Editing a minibinder against Vibrio nucleoside monophosphate kinase

The target is nucleoside monophosphate kinase from Vibrio: MKMIIIGPPGSGKGTQAQVIEHTLGITQISTGDLLRAECQQPTPQAKAIKETIAKGKLIDDDIVLSLLAKRLAQPDCQSGYLLDGFPRTVEQAQALHQAGINIDTIVVLNVPDACIIERLSGRRIHPASGRSYHLVYNPPQRSGVDDVTGEPLQQRIDDNPDTVVKRLAVYQHITSQVLSYYQQSVFSQQTKLIQIEVQDWMLKEDVSALIFEQLSPASETSLPA

The starting binder is: SEEEKEERAKDLLIFEVRFILGEISSEEFYAHYKEKLSEVAENYGLSEDELEDKMYEFLLSQDYSSGFSLDELADRFVEYLQ

This is the structural model for those sequences.
């Protein structure tokens, strides 16, 4: 199965990607991981990438696509893969198609803005461990402290609700064009689009169950026209 | 210089768009974002809130239906700040 997962920051996309990777036994491929792995190589390309990153400059999409194609050719990707972070734009989607990289399933996490704002504003972290809590959906056993260490939890200072809403609006503006590209193109017979309407009462397991229900061939044949 | 000021504004926009698109982790983004934002805001005589508002207004005004280059988008953002 050759998949893309799409969701805004704060949507739980990373959690669902890990569940899909584990459950289906397919390799998750992130563009960040591709770049980091290439930077460890003793090649002229790795040196050029390191220099570009060190200057805070953009890595060209052609380079990212080349690294992606090379990665997908590896043995662990032959039973399938899950792309996270590419494509995010119509241009990137066109480039995947032109490179002959096939996608058979797109999973979209549609999360209401209010739900994302609540998730980010209720989020608490234990900095030393990276353990994360949520005051409503995943509370610590004791208020304000990490379950393992008893050390204080922190709210991220940059989780401003007004800024989050604006970022989500931009995300939706860009992402709607990628979805339209896949819905109106020749892909409609080759690529299954799964849209998950996440609700504030859903646990991560509820979202995963909906994803796997729609991946089932029986679910696909039962949908009305 | 004017060139350096423009390059930092482009860098800020690209950094924001890459974060919105999920290419930059939250940890990496928030480690650098405040410094980048403050520097560009100072260079353009704006408050950080004013610069953020301009950046999001700009990004929402753009047409992404035929694709876009981050470099071209960043060039247009610099022009928008003029």
């Amino acid at each position: 199965m050759k998949m893309i997962i799409i969701g805004p920051p704060g949507s739980g996309k990373g959690t669902q990607a890990q569940v899909i990777e584990h459950t289906l036994g397919i390799t998750q491929i992130s563009t960040g991981d591709l770049l980091r792995a290439e930077c460890q190589q003793p090649t002229p390309q790795a040196k050029a990438i390191k220099e570009t990153i060190a200057k805070g400059k953009l890595i060209d999409d052609d380079i990212v696509l080349s690294l992606l194609a090379k990665r997908l050719a590896q043995p662990d990707c032959q039973s399938g893969y899950l792309l996270d972070g590419f494509p995010r734009t119509v241009e990137q989607a066109q480039a995947l198609h032109q490179a002959g990289i096939n996608i058979d399933t797109i999973v979209v996490l549609n999360v209401p803005d209010a739900c994302i704002i609540e998730r980010l504003s209720g989020r608490r972290i234990h900095p030393a461990s990276g353990r994360s809590y949520h005051l409503v959906y995943n509370p610590p056993q004791r208020s304000g402290v990490d379950d393992v260490t008893g050390e204080p939890l922190q709210q991220r200072i940059d989780d401003n609700p007004d800024t989050v809403v604006k970022r989500l609006a931009v995300y939706q503006h860009i992402t709607s064009q990628v979805l339209s590209y896949y819905q109106q193109s020749v892909f409609s017979q080759q690529t299954k689009l799964i849209q998950i309407e996440v609700q504030d009462w859903m646990l991560k397991e509820d979202v995963s169950a909906l994803i796997f229900e729609q991946l089932s061939p029986a679910s696909e044949t039962s949908l009305p026209a | 210089s004017e060139e350096e000021k423009e390059e930092r504004a482009k860098d800020l926009l690209i950094f924001e768009v890459r974060f919105i698109l999920g290419e930059i982790s939250s940890e990496e983004f928030y480690a650098h974002y405040k410094e980048k934002l403050s520097e560009v805001a100072e260079n353009y005589g704006l408050s950080e809130d004013e610069l953020e508002d301009k950046m999001y207004e700009f990004l929402l005004s753009q047409d992404y239906s035929s694709g876009f280059s981050l470099d071209e988008l960043a060039d247009r953002f610099v022009e928008y700040l003029q």

Every structure and binding effect here is a computed prediction, and none has been measured.

Trial 1 applies p.Glu27Asp, p.Gln62Pro and p.Ser69Asn to the starting binder, the first reference. Glu27, in helix 2, grazes target Arg156, while loop residues Gln62 and Ser69 make backbone hydrogen bonds to target His173 and Glu91. Once these edits are in the sequence, predicted affinity is about unchanged, and the reference stays. Asp27 forms a salt bridge with Arg156, but both loop hydrogen bonds disappear, so gains and losses may cancel.

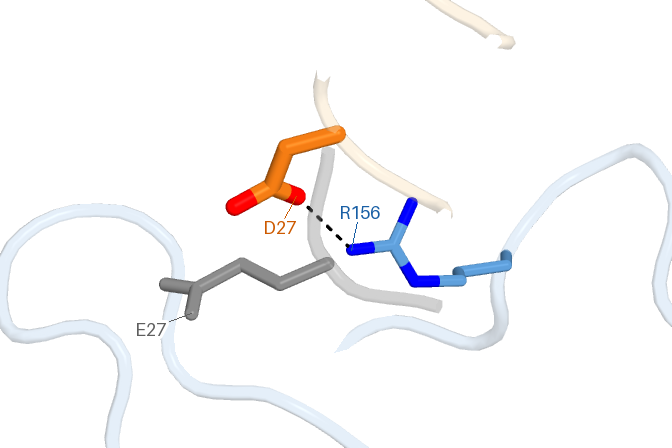
The edit p.Glu27Asp beside target Arg156, with the old side chain gray, the new one orange and the target blue. Each close-up shows one of several predicted models, with close polar atoms joined by dashes; the text goes by what most predictions agree on, which may be fewer bonds.

Trial 2 combines p.Leu21Phe and p.Leu59Phe. Leu21, in helix 1, lies against target Arg88 and Ile174, and its backbone hydrogen-bonds to Arg88. Leu59, in helix 3, rests on target Val170. In summary, predicted binding moves downward, and the reference stays. Phe21 adds target Tyr171 but loses the hydrogen bond, and Phe59 finds no new partner. The binder's backbone bonds to target Glu91 also go, suggesting that the bulkier rings shift its seating.

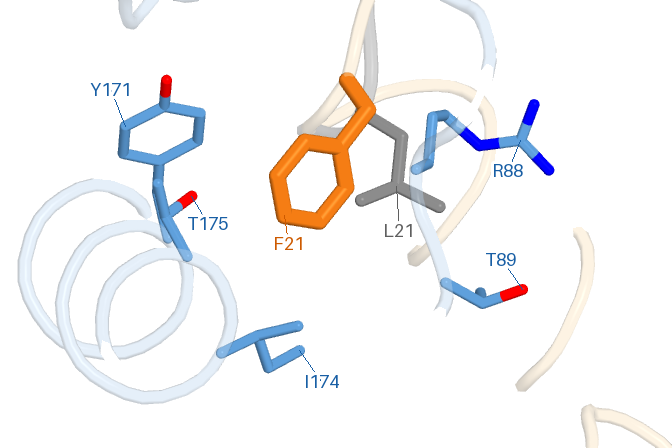
The edit p.Leu21Phe among target Arg88, Tyr171 and Ile174.

Trial 3 brings p.Phe29Leu, p.Tyr33Asp and p.Ser65Ala. In helix 2, Phe29 leans on target Arg167 and Tyr33 only brushes it; loop residue Ser65 skims target Val90 and Gln177. Were the binder to take on these edits, the expected result would be essentially no change in binding, so they are dropped. Leu29 keeps a faint contact, Asp33 has no lasting one, and Ala65 behaves like the serine. These positions probably bear little load here.

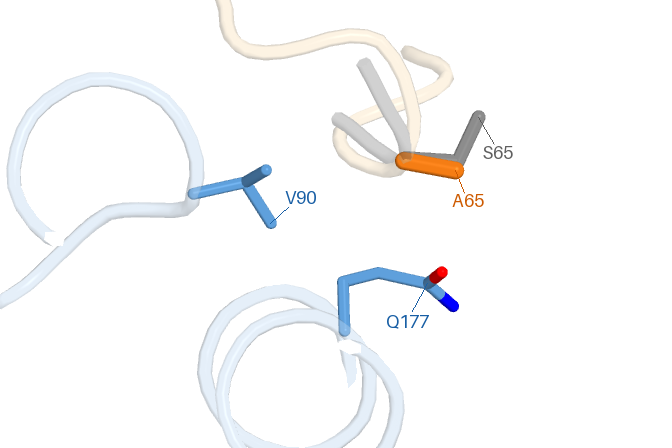
The edit p.Ser65Ala near target Val90 and Gln177.

Trial 4 pairs p.Glu23Gln with p.Tyr30Asn. Glu23, in the loop after helix 1, is only just within reach of target Gly85 and Gln92. Tyr30, in helix 2, covers target Arg156 and Asp158 and hydrogen-bonds to Arg167. If the binder undergoes these edits, its complex is predicted to form more readily, and this design becomes the reference. Gln23 lies along target Arg88 and hydrogen-bonds to Gln92 and the Gly85 backbone, while Asn30 bonds to target Asp158 and the Ile157 backbone. Binder Arg18 also gains a salt bridge with target Asp61. Amides can both donate and accept hydrogen bonds, which may suit these polar patches, though neither edit is tested alone.

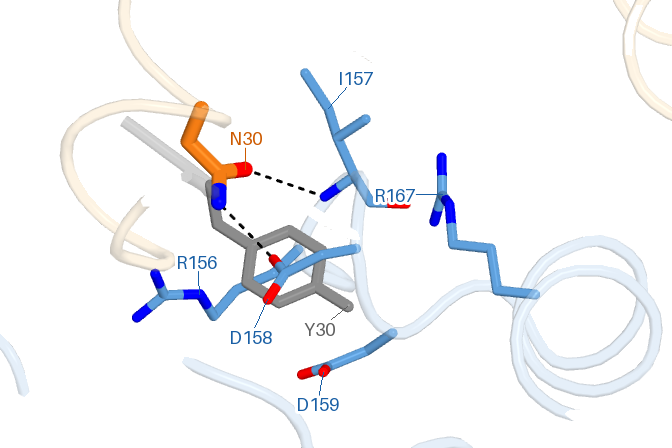
The edit p.Tyr30Asn beside target Arg156, Ile157, Asp158 and Arg167.

Trial 5 introduces p.Ile20Leu, p.Gln23Glu and p.Phe29Gly. Ile20, in helix 1, nestles against target Arg167, Val170 and Tyr171. Gln23 holds its two hydrogen bonds, and Phe29 touches target Asp158 and Arg167. Once these edits are in, predicted affinity is far lower, and the reference stays. Leu20 loses Tyr171, and Gly29 makes no lasting contact. Glu23 gains a salt bridge with target Arg88, but gives up both hydrogen bonds and sits near the like charge of target Asp61. Any of these could contribute, as could glycine's tendency to loosen a helix.

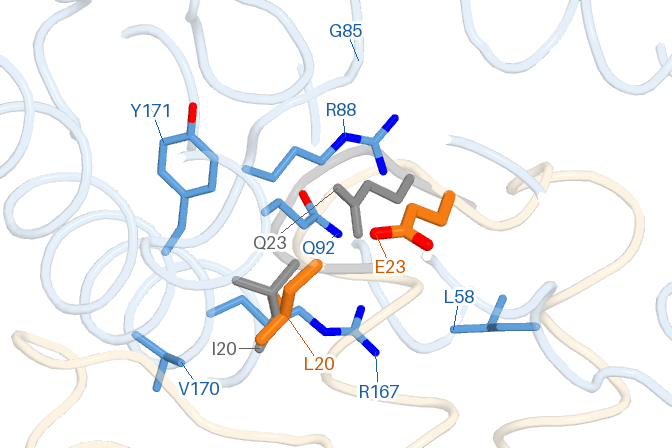
The edits p.Gln23Glu and p.Ile20Leu with target Gly85, Arg88, Gln92, Arg167, Val170 and Tyr171.

Trial 6 makes p.Glu16Gln and p.Phe19Leu in helix 1. Glu16 forms a salt bridge with target Arg167, and Phe19 lies against that arginine and target Asp158. The direction of predicted binding is downward, so the reference holds. Neutral Gln16 hardly meets Arg167, Leu19 no longer reaches Asp158, and binder Tyr56 loses its hydrogen bond to Arg167. The arginine seems to prefer an opposite charge and aromatic neighbors.

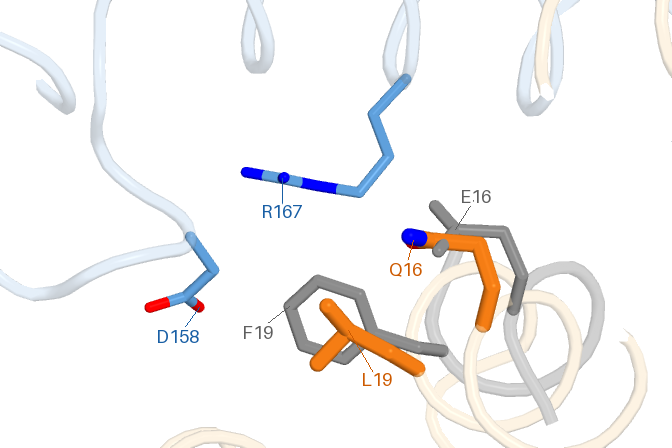
The edits p.Phe19Leu and p.Glu16Gln beside target Asp158 and Arg167.

Trial 7 tests p.Ser26Asp and p.Gly67Ala. Ser26, in helix 2, hydrogen-bonds to target Asp158, and loop residue Gly67 grazes target Val90. Were the binder to take on both, the modelled result would be an improvement in binding, so they carry forward into a new reference. Asp26 forms salt bridges with target Arg123 and Arg156, and Ala67 settles against Val90. A carboxylate meeting two arginines is a plausible source of the gain, although the added methyl may share the credit.

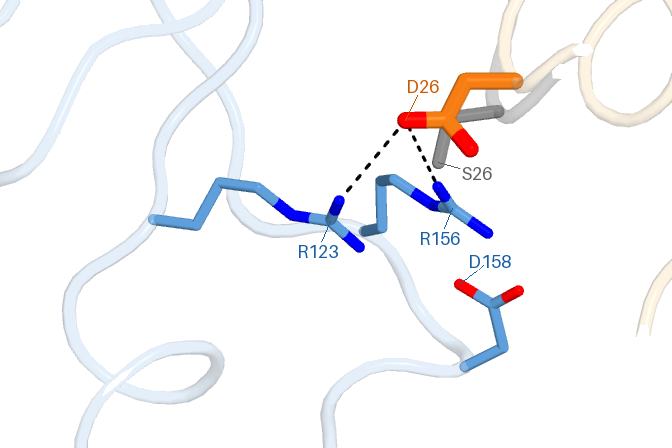
The edit p.Ser26Asp with target Arg123, Arg156 and Asp158.

Trial 8 combines p.Phe19Trp, p.Leu59Phe and p.Leu60Gln. Phe19 rests on target Arg167 and Leu59 on target Val170, while Leu60, also in helix 3, covers target Lys166, Ala169 and Val170. If the binder undergoes these edits, the complex is expected to form less readily, and the reference stays. Trp19 trades Arg167 for target Thr163, Phe59 adds Arg167, and polar Gln60 keeps only glancing contacts. Binder Ile20 also leaves Val170, so poorer coverage of this nonpolar patch may be the cost.

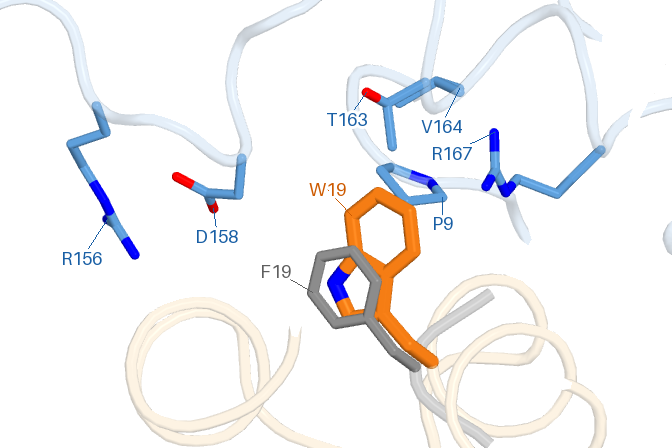
The edit p.Phe19Trp near target Asp158, Thr163 and Arg167.

Trial 9 applies p.Gln23Glu, p.Leu60Lys and p.Tyr64Phe. Gln23 bonds to target Gly85 and Gln92, Leu60 spans target Lys166, Ala169 and Val170, and loop residue Tyr64 lies on target His173 and Ile174. Once the three are in place, predicted affinity is much lower, and they are discarded. Glu23 again swaps its hydrogen bonds for a salt bridge with target Arg88. Lys60 keeps Ala169 and makes a backbone bond to His173, but leaves Lys166 and Val170. Phe64 retains both partners and adds target Gln177, making the two newly charged residues the likelier causes.

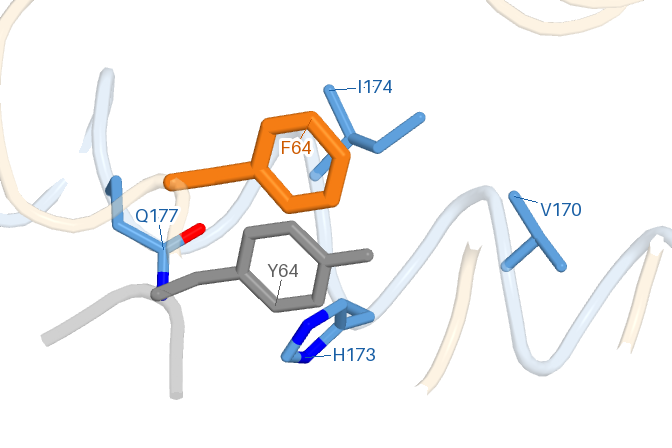
The edit p.Tyr64Phe with target His173, Ile174 and Gln177.

Trial 10 pairs p.His32Gln with p.Ser69Asn. His32, in helix 2, sits against target Lys55 and Gly56, and Ser69 now only brushes target Glu91. In summary, predicted binding moves sharply downward, and the reference stays. Neither new residue holds a contact, and binder Ile24 and Lys36 come away from target Leu58 and Gly56. Since p.Ser69Asn was part of a neutral set in trial 1, suspicion falls on the loss of the histidine, which may steady this edge of the interface.

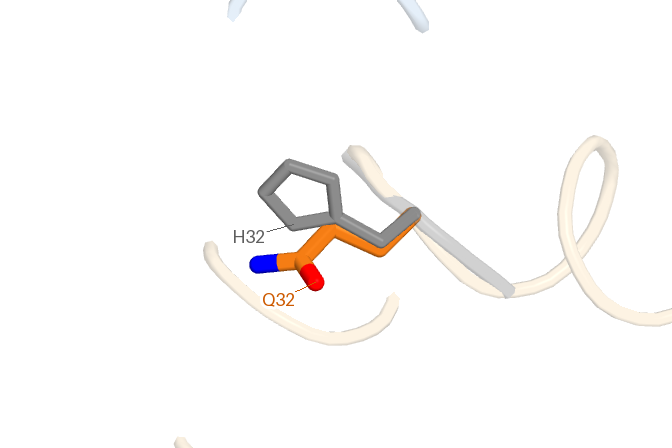
The edit p.His32Gln, with the old binder laid onto the new pose and no target residue close enough to draw.

Trial 11 brings p.Phe29Asp and p.Leu59Phe. Phe29 now only skims target Arg156, Asp158 and Arg167, and Leu59 rests on target Val170. Were the binder to adopt these edits, the predicted result would be a loss of binding, so the reference remains. Asp29 finds no stable partner, and Phe59 simply keeps Val170. Binder Asp26 loses its salt bridge to Arg156, and His32 leaves target Lys55 and Gly56, hinting that helix 2 sits less well.

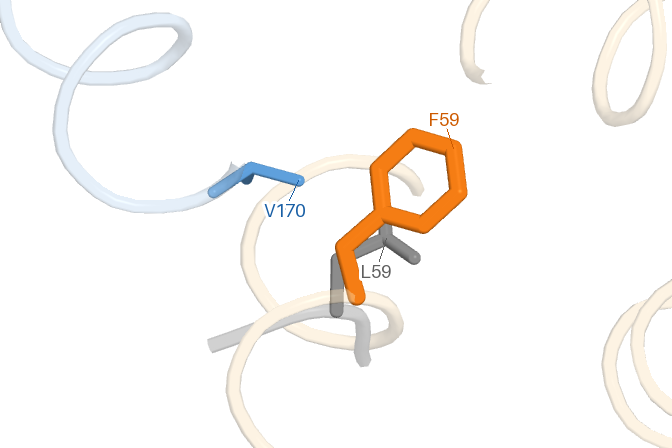
The edit p.Leu59Phe beside target Val170.

Trial 12 makes p.Ile14Met, p.Arg18Lys and p.Phe68Leu. In helix 1, Ile14 and Arg18 both touch target Leu58, and Arg18 pairs with target Asp61. Loop residue Phe68 grazes target Glu91. If the binder undergoes these edits, its complex is predicted to form more readily, and this design becomes the reference. Lys18 keeps both contacts, Met14 loosens from Leu58, and Leu68 stays marginal, which does not explain the gain. It may arise elsewhere, as binder Phe15 meets target Gly56, Phe29 returns to target Arg167, and Asp53 pairs with target Lys166.

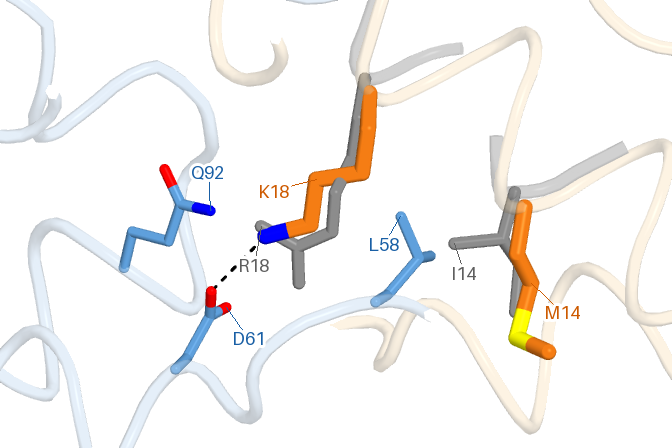
The edits p.Arg18Lys and p.Ile14Met near target Leu58 and Asp61.

Trial 13 introduces p.Phe29Asp, p.Ala67His and p.Ser69Arg. Phe29 leans on target Arg167, Ala67 now touches target Glu91, and Ser69 brushes that same glutamate. Once these edits are in the sequence, expected affinity is lower, and the reference stays. His67 keeps Glu91 and Arg69 forms a salt bridge with it, but Asp29 has no lasting partner. As in trial 11, binder His32 loses target Lys55, so disturbance of helix 2 may outweigh the new charge pair.

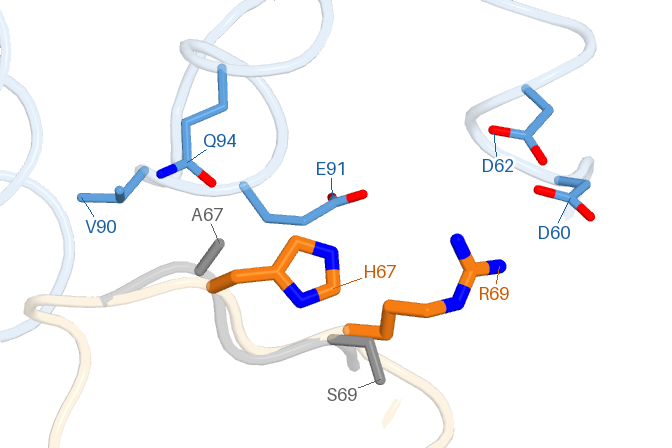
The edits p.Ala67His and p.Ser69Arg near target Val90, Glu91 and Gln94.

Trial 14 combines p.Ile20Phe and p.Leu60Ala. Ile20 fits against target Arg167, Val170 and Tyr171. Leu60 covers target Ala169, Val170 and His173, with a backbone bond to the histidine. The direction of predicted binding is steeply downward, and the reference holds. Phe20 keeps the same partners, whereas Ala60 scarcely reaches Val170. Uncovering this nonpolar surface is a likely cost, though crowding by the ring could contribute.

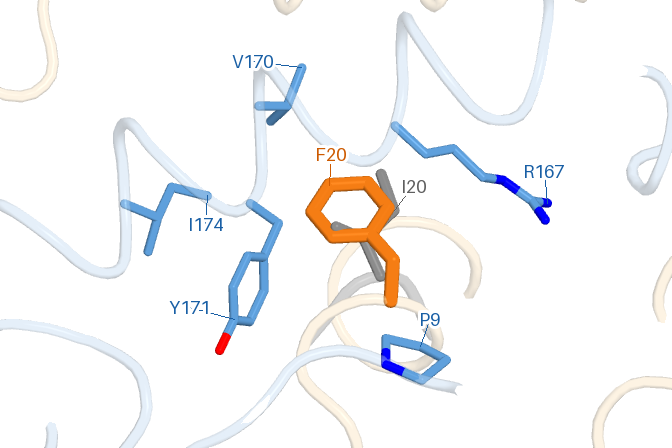
The edit p.Ile20Phe among target Arg167, Val170 and Tyr171.

Trial 15 tests p.Leu21Tyr, p.Glu28Arg and p.His32Phe. Leu21 touches target Arg88 and Ile174, and Glu28, in helix 2, touches target Ile53. His32 rests on target Lys55 and Gly56 and hydrogen-bonds to the backbone of Ala54 and Gly56. Were the binder to take on these edits, the computed result would be weaker binding, so they are dropped. Tyr21 adds target Thr89 and a backbone bond to Arg88, and Arg28 bonds to the backbone of target Lys57. Phe32 stays in contact but, lacking ring nitrogens, loses both hydrogen bonds. That loss, or the bulk at position 21, may outweigh the additions.

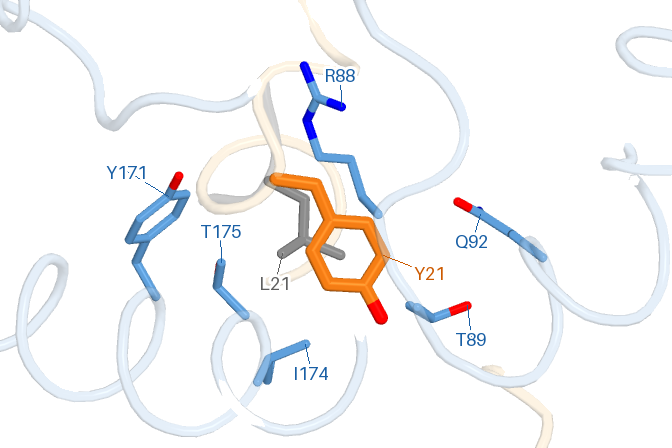
The edit p.Leu21Tyr among target Arg88, Thr89 and Ile174.

Trial 16 pairs p.Tyr33Thr with p.Leu59Arg. Tyr33 skims target Ile157 and Arg167, and Leu59 rests on target Val170. If the binder undergoes both, the complex is predicted to form far less readily, and the reference stays. Thr33 has no lasting contact, Arg59 hardly reaches Val170, and binder Glu16 and Tyr56 lose their bonds to Arg167. Position 33 tolerated aspartate in trial 3, so the likelier problem is a positive charge on a nonpolar patch near the target's arginine.

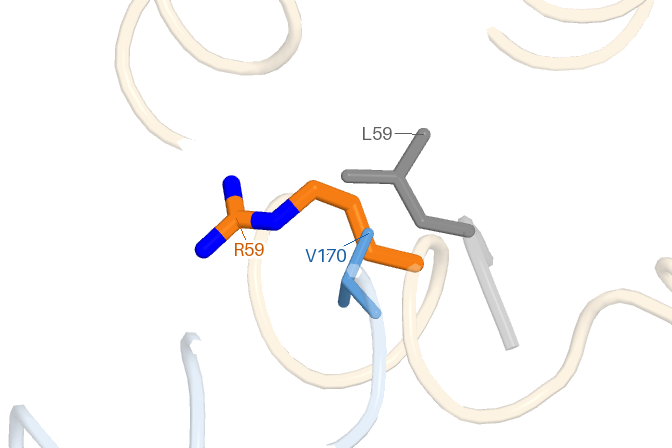
The edit p.Leu59Arg beside target Val170.

Trial 17 applies p.Gln23Glu and p.Tyr64Phe. Gln23 lies along target Arg88 and bonds to Gly85 and Gln92, while Tyr64 covers target His173, Ile174 and Gln177. Once these edits are in, predicted affinity is lower, and the reference stays. Phe64 keeps all three partners. Glu23 retains Gln92 but loses Arg88 and sits near target Asp61. Every return to glutamate loses the Gly85 backbone bond, probably because a carboxylate cannot donate a hydrogen bond.

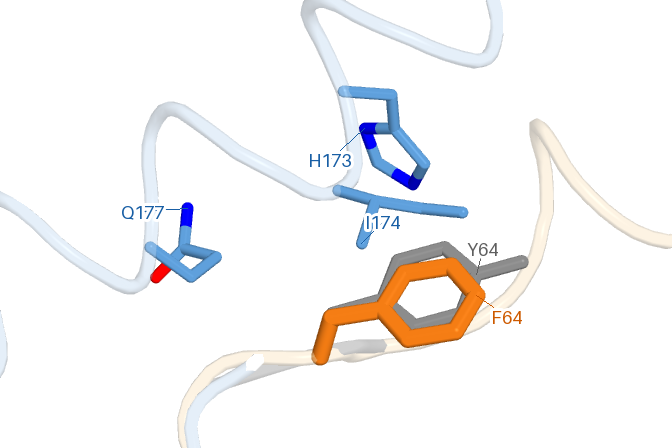
The edit p.Tyr64Phe with target His173, Ile174 and Gln177.

The best design overall comes from trial 12 and carries p.Ile14Met, p.Arg18Lys, p.Glu23Gln, p.Ser26Asp, p.Tyr30Asn, p.Gly67Ala and p.Phe68Leu. It is predicted to bind far better than the starting binder, with a confidently modelled interface, although Asn30's early hydrogen bonds do not persist.

Its sequence is: SEEEKEERAKDLLMFEVKFILGQISDEEFNAHYKEKLSEVAENYGLSEDELEDKMYEFLLSQDYSSALSLDELADRFVEYLQ

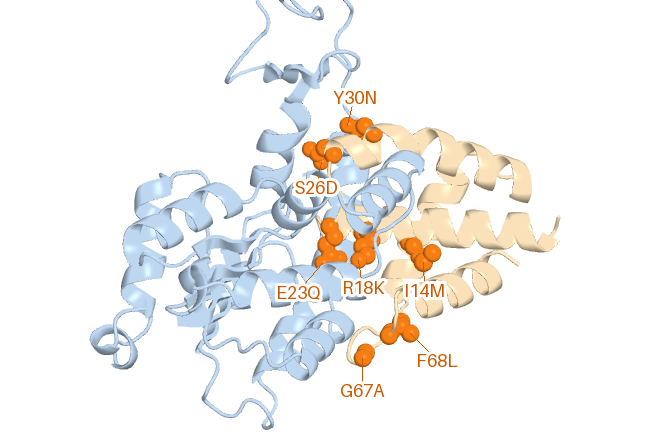
The whole final complex, with the target pale blue, the binder pale orange and the side chains that differ from the start as orange spheres.

For this target, the predictions favor a nonpolar center, with binder Ile20, Leu21, Leu59 and Leu60 covering the surface around target Val170 and Ile174, and Tyr64 against target His173. Target Arg167 is best served by an acid at binder position 16 and aromatic rings at 19 and 56. Around this center, the favored choices are a neutral amide at 23 for target Gly85 and Gln92, an acid at 26 for target Arg123 and Arg156, and histidine at 32 for the target backbone at Ala54 and Gly56. A positive residue at 18 and an acid at 53 complement target Asp61 and Lys166.

Because edits come in groups, the cautions apply to combinations. The predictions disfavor designs with larger rings at binder positions 19, 20, 21 or 59, charge at 59, a small or polar residue at 60, glutamate at 23, glycine or aspartate at 29, or a replacement for His32. They also give little reason to seek a new salt bridge at the expense of existing hydrogen bonds and close packing.